Biochemist: The target is a type II toxin-antitoxin system PemK/MazF family toxin: MNKGEIILVTFPFTDLSGSKLRPALVLAADRDDVTVAFITTNLQQVNNTDMFVQKSTTNGLKKDSIVKLNKIATLDYSLIMGSVGLLVENELKEVDRKLLLIFNIKDS

The starting nanobody, numbered sequentially along its chain, is: QLQLVESGGGLVQAGGSMRLSCAASGSVAGHLVGWHRQAPGKQRELVAAIKNERINYDDSVKGRFTISRDNTKNTVYLQMNSLKVEDTAVYYCARVDYDDEYFLYWGQGTQVTVSS

Structural biologist: Every structure and effect we discuss comes from a computed prediction of the interface, with nothing measured.

Biochemist: Nanobody R54, in CDR2, rests against target S83, G85 and L86. Would R54→Q count as affinity-maturing?

Structural biologist: No, it is predicted to erode affinity, so the starting design remains the parent. No reliable binding geometry emerges, but glutamine may be too short to cover that stretch.

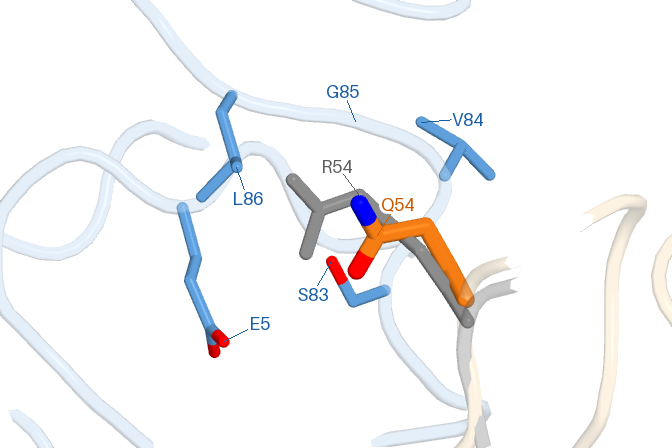
R54→Q beside target E5 and S83 to L86, with the old side chain gray, the new one orange and target residues blue. These views use one predicted model apiece and draw its polar contacts as dashes; some don't hold up in repeat predictions, and the text doesn't count them.

Biochemist: In CDR3, Y98 contacts target K62, while L104 touches target S19, L21 and M81. What does R54→S/Y98→I/L104→K do to binding?

Structural biologist: It weakens predicted binding and is dropped. The complex is uncertain; losing arginine and placing a charge near hydrophobic residues could both contribute.

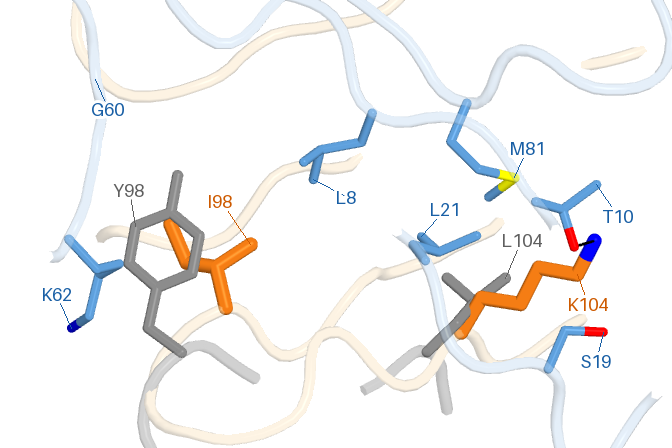
L104→K and Y98→I near target S19, L21, K62 and M81.

Biochemist: Also in CDR3, D100 grazes target K62, and F103 lies against target S19 and K20. Is D100→S/F103→Y/L104→A a stronger binder than the parent?

Structural biologist: Yes, it is modelled as stronger and becomes the parent. S100's backbone hydrogen-bonds to target K63, Y103 keeps the ring's contacts, and A104 retains a backbone bond to target S19. Framework Q43 also meets target S78, although Y98 loses its bond to target K62. No single substitution can take the credit.

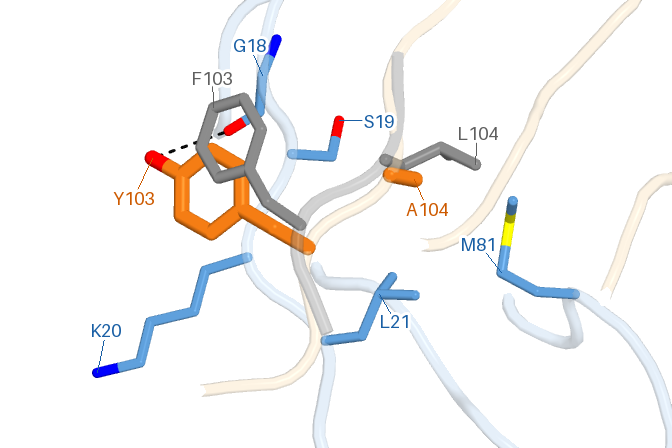
L104→A and F103→Y beside target S19, K20, L21 and M81.

Biochemist: V96 in CDR3 nestles against target L8 and L21. What affinity change is expected for V96→R?

Structural biologist: A large decrease, with no dependable placement of the nanobody. A long, charged side chain probably suits those leucines poorly, so valine stays.

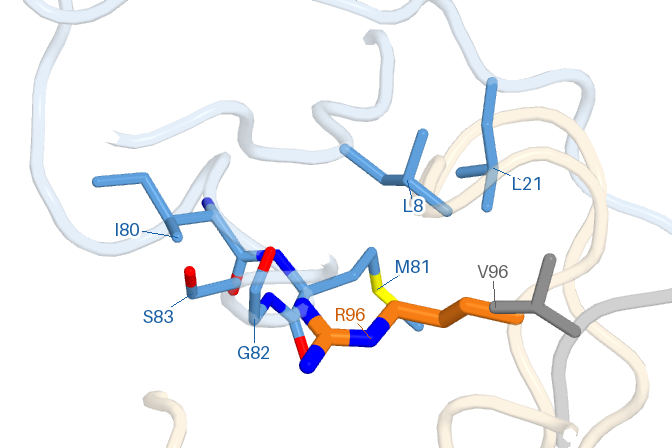
V96→R laid onto the parent's pose, near target L8, L21 and M81.

Biochemist: Nanobody A104 touches target L21 and pairs backbones with target S19. What is the expected outcome of A104→Q?

Structural biologist: Probably diminished binding, so alanine stays. Glutamine reaches target L21 and M81 but loses the backbone bond, which may outweigh contacts gained elsewhere.

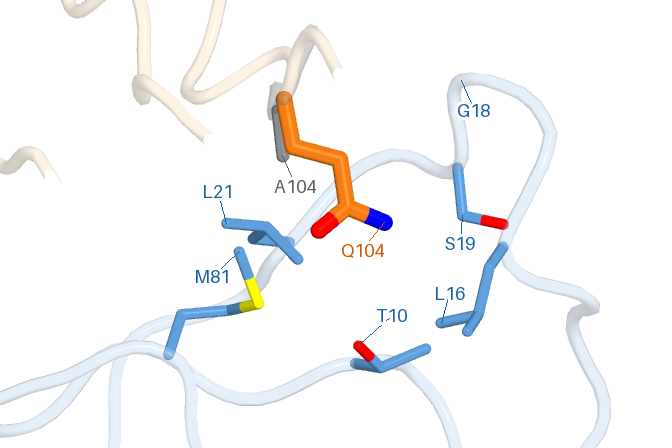
A104→Q near target S19, L21 and M81.

Biochemist: In this parent, R54 forms a salt bridge with target E5, and CDR3's E101 forms one with target K20. Would R54→L/E101→Q/A104→N mature affinity?

Structural biologist: No, computed affinity falls, and the parent stands. N104 keeps the backbone bond, but L54 touches only target V84 and G85, and Q101 scarcely reaches target K20. Losing both salt bridges is a plausible cause.

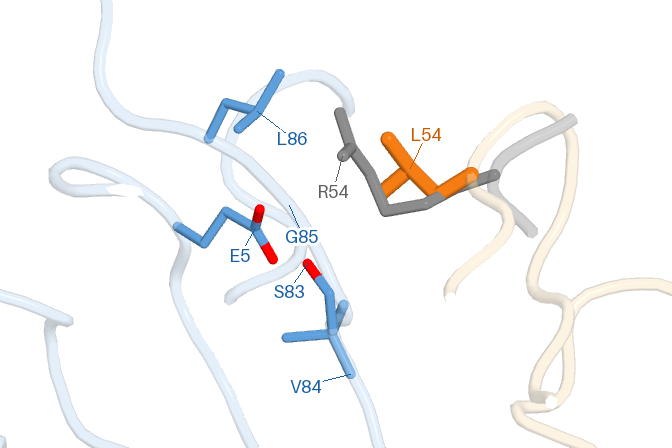
R54→L beside target E5, V84 and G85.

Biochemist: What does V96→W, at the position facing target L8 and L21, do to binding?

Structural biologist: It greatly weakens predicted binding and is rejected. The docking is unresolved, but since hydrophobic tryptophan fails along with arginine, space is probably limited here.

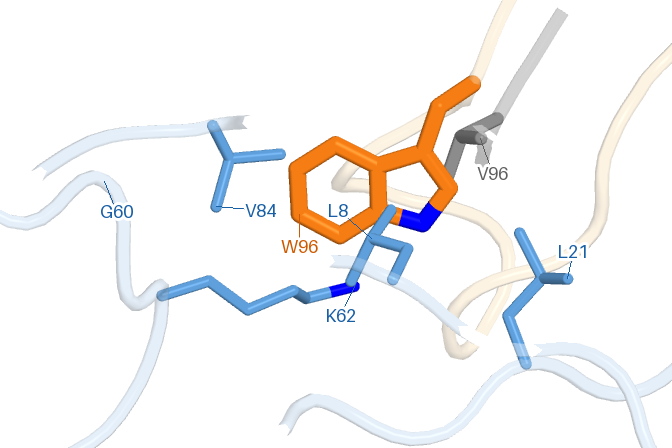
V96→W near target L8, L21 and V84.

Biochemist: L32 in CDR1 sits against target L8, M81, G82 and V84 in the starting design. Is L32→Y stronger than the parent?

Structural biologist: No, it is predicted to be far weaker, so leucine stays. There is no trustworthy structure, though a rigid ring with a hydroxyl may fit this nonpolar patch badly.

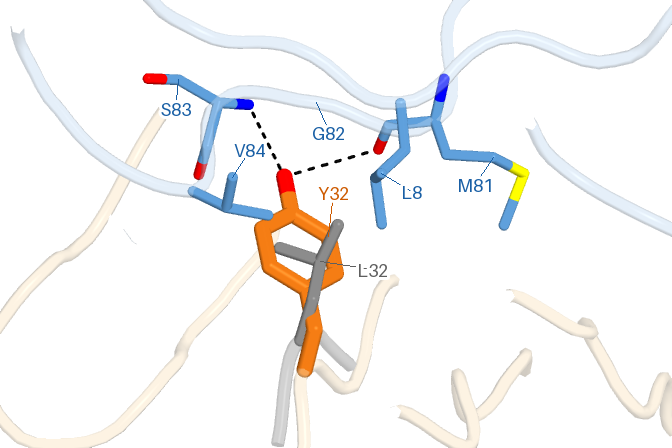
L32→Y beside target L8, M81, G82 and V84.

Biochemist: Besides L32 on that patch, the nanobody has Y98 against target K62, and D99 without a steady partner. What should we expect from L32→G/Y98→V/D99→E?

Structural biologist: A large decrease in predicted affinity, so none is kept. The new contacts are unclear. Glycine would remove leucine's hydrophobic packing, but the other substitutions may also matter.

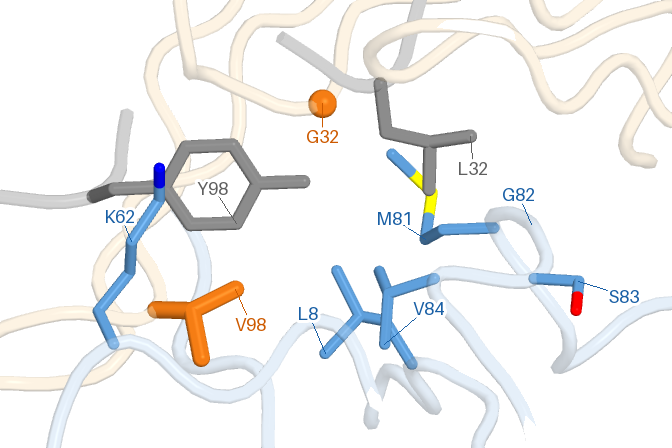
L32→G and Y98→V near target L8, K62, M81 and V84.

Biochemist: With nanobody R54 bridging to target E5 and nanobody Y98 leaning on target K62, what is the expected outcome of R54→T/Y98→Q?

Structural biologist: Probably diminished binding, leaving the parent in place. Q98 contacts target L8 and K62 and bonds to the backbone of target G60, but T54 only brushes target S83. Losing arginine's reach and charge likely outweighs those gains.

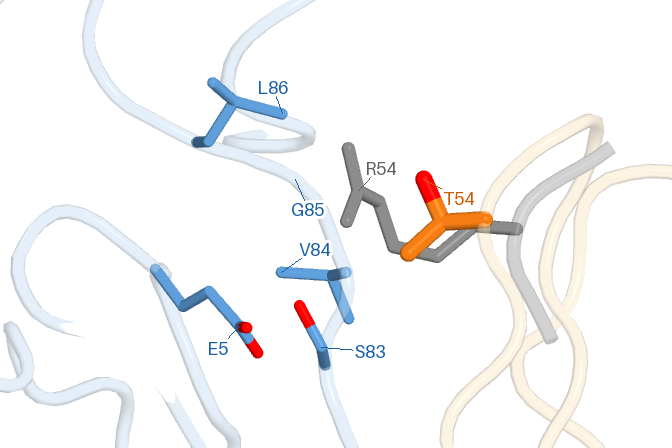
R54→T beside target E5 and S83 to L86.

Biochemist: Nanobody Y103 and A104 lie along target S19 to L21. Would Y103→K/A104→E be affinity-maturing?

Structural biologist: No, predicted affinity stays about flat, and the parent is retained. K103 has no steady contact, E104 loses the bond to target S19, and nanobody Y102 loses its hydrogen bonds. New bonds from Y98 to target G60 and K62 may compensate.

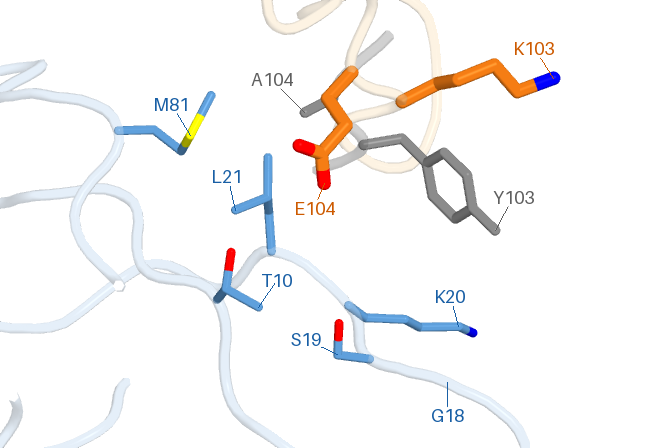
A104→E and Y103→K near target S19, K20 and L21.

Biochemist: V33 in CDR1 makes no consistent contact with the target. What does V33→M do to binding?

Structural biologist: It strengthens predicted binding, giving a new parent. Methionine has no steady target partner either, so the contacts do not explain the gain.

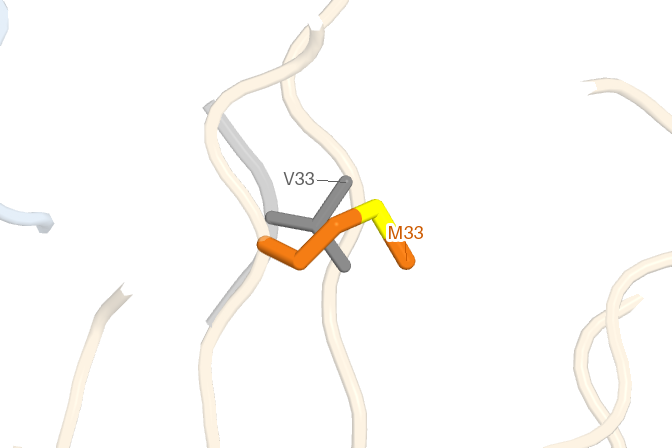
V33→M, with no target residue close enough to draw.

Biochemist: Now L32 touches target M81, G82 and V84. CDR2's N56 meets target M1 and the backbone of target S83, and E101 pairs with target K20. Is L32→I/N56→R/E101→D stronger than the parent?

Structural biologist: No, it is modelled as much weaker and discarded. No convincing complex forms. Altered branching at 32, bulk at 56 or a shorter acid at 101 could each be responsible.

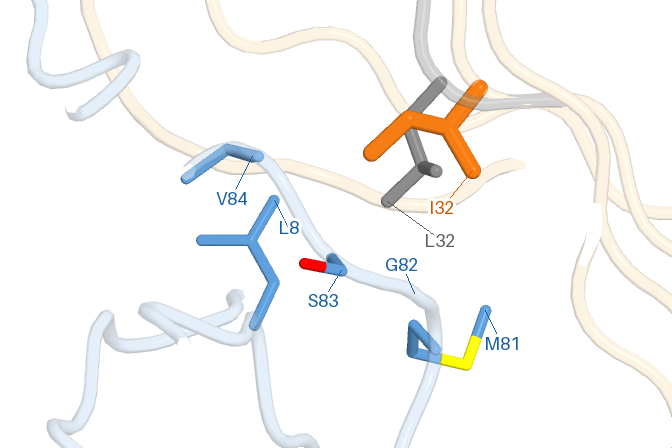
L32→I beside target L8, M81, G82 and V84.

Biochemist: In CDR3, S100 currently lacks a steady partner. Y102 contacts target L8, L21, P23 and K62, hydrogen-bonding to the backbones of L21 and K62. What affinity change is expected for S100→D/Y102→W?

Structural biologist: A predicted increase, and this becomes the parent. D100 forms a salt bridge with target K63, while W102 keeps the same packing partners and the bond to target L21, losing that to target K62. The charge pair, the broader ring or both may help.

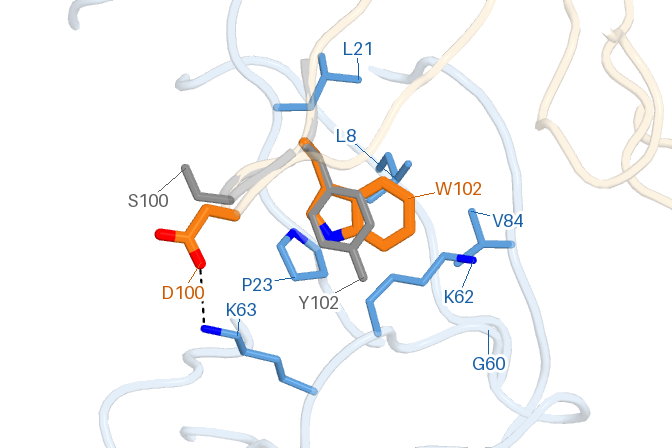
Y102→W and S100→D near target L8, L21, P23, K62 and K63.

Biochemist: With D100 paired to target K63 and Y103 against target K20, what is the expected outcome of D100→L/Y103→W?

Structural biologist: Probably sharply diminished binding, so neither is adopted. The binding mode is uncertain, but leucine cannot keep the salt bridge, and tryptophan may crowd the target loop.

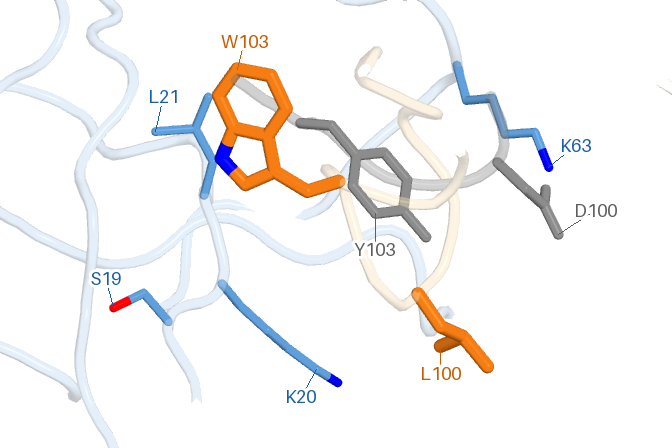
Y103→W and D100→L near target S19, K20, L21 and K63.

Biochemist: A49 in CDR2 just skims target M81 and G82, and Y103 still rests on target K20. Would A49→V/Y103→F mature affinity?

Structural biologist: No, it erodes predicted affinity and is set aside. V49 presses on target G82 and F103 shifts to target S19, while nanobody K51 and N56 lose their bonds to the target backbone at V84 and S83. Valine may push CDR2 away, though its effect is not isolated.

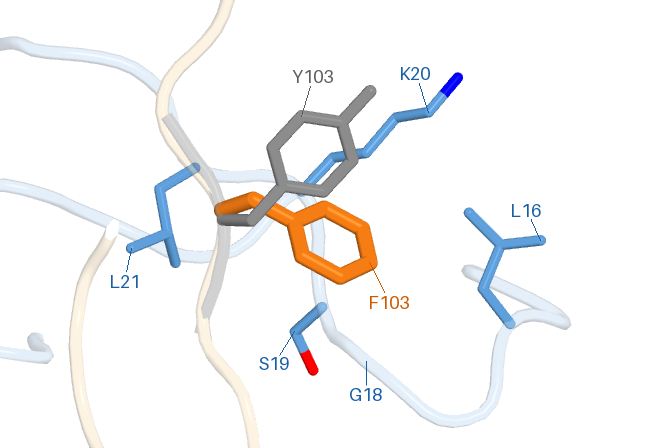
Y103→F beside target S19, K20 and L21.

Biochemist: Which design comes out best overall?

Structural biologist: The one carrying V33→M/Y102→W/F103→Y/L104→A, with position 100 back at its original aspartate: QLQLVESGGGLVQAGGSMRLSCAASGSVAGHLMGWHRQAPGKQRELVAAIKNERINYDDSVKGRFTISRDNTKNTVYLQMNSLKVEDTAVYYCARVDYDDEWYAYWGQGTQVTVSS

It is predicted to bind far better than the start, with moderate confidence in the interface.

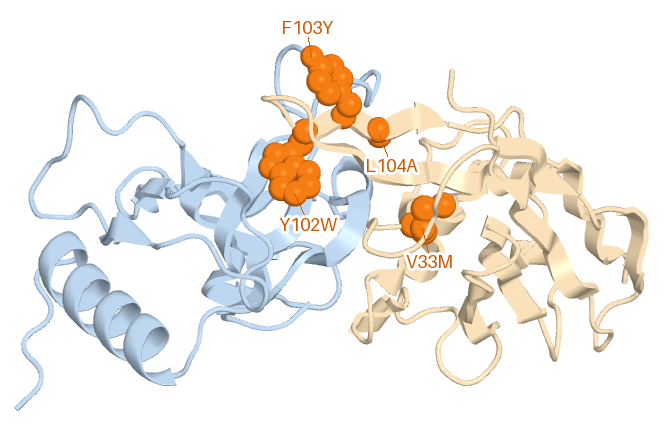
The final complex, with the target pale blue, the nanobody pale orange and side chains that differ from the start as orange spheres.

Biochemist: So what does this target want from a binder?

Structural biologist: The predictions favor a closely fitted hydrophobic center: nanobody L32 against target G82 and V84, compact V96 against target L8 and L21, and a large aromatic at 102 extending to target P23 and K62. Framework H36, L46 and W106 cover target M81.

Around that center, they favor complementary charges, with nanobody R54, D100 and E101 facing target E5, K63 and K20, respectively. Hydrogen bonds to the target backbone hold CDR3 along S19 and L21, and CDR2 along S83 and V84. The preferred nanobody combination also has alanine at 104, tyrosine at 103 and, for unexplained reasons, methionine at 33.

They argue against bulk at nanobody position 96 and against replacing L32 or R54, since every variant doing so fares worse. Even conservative-looking combinations deserve caution near those backbone bonds.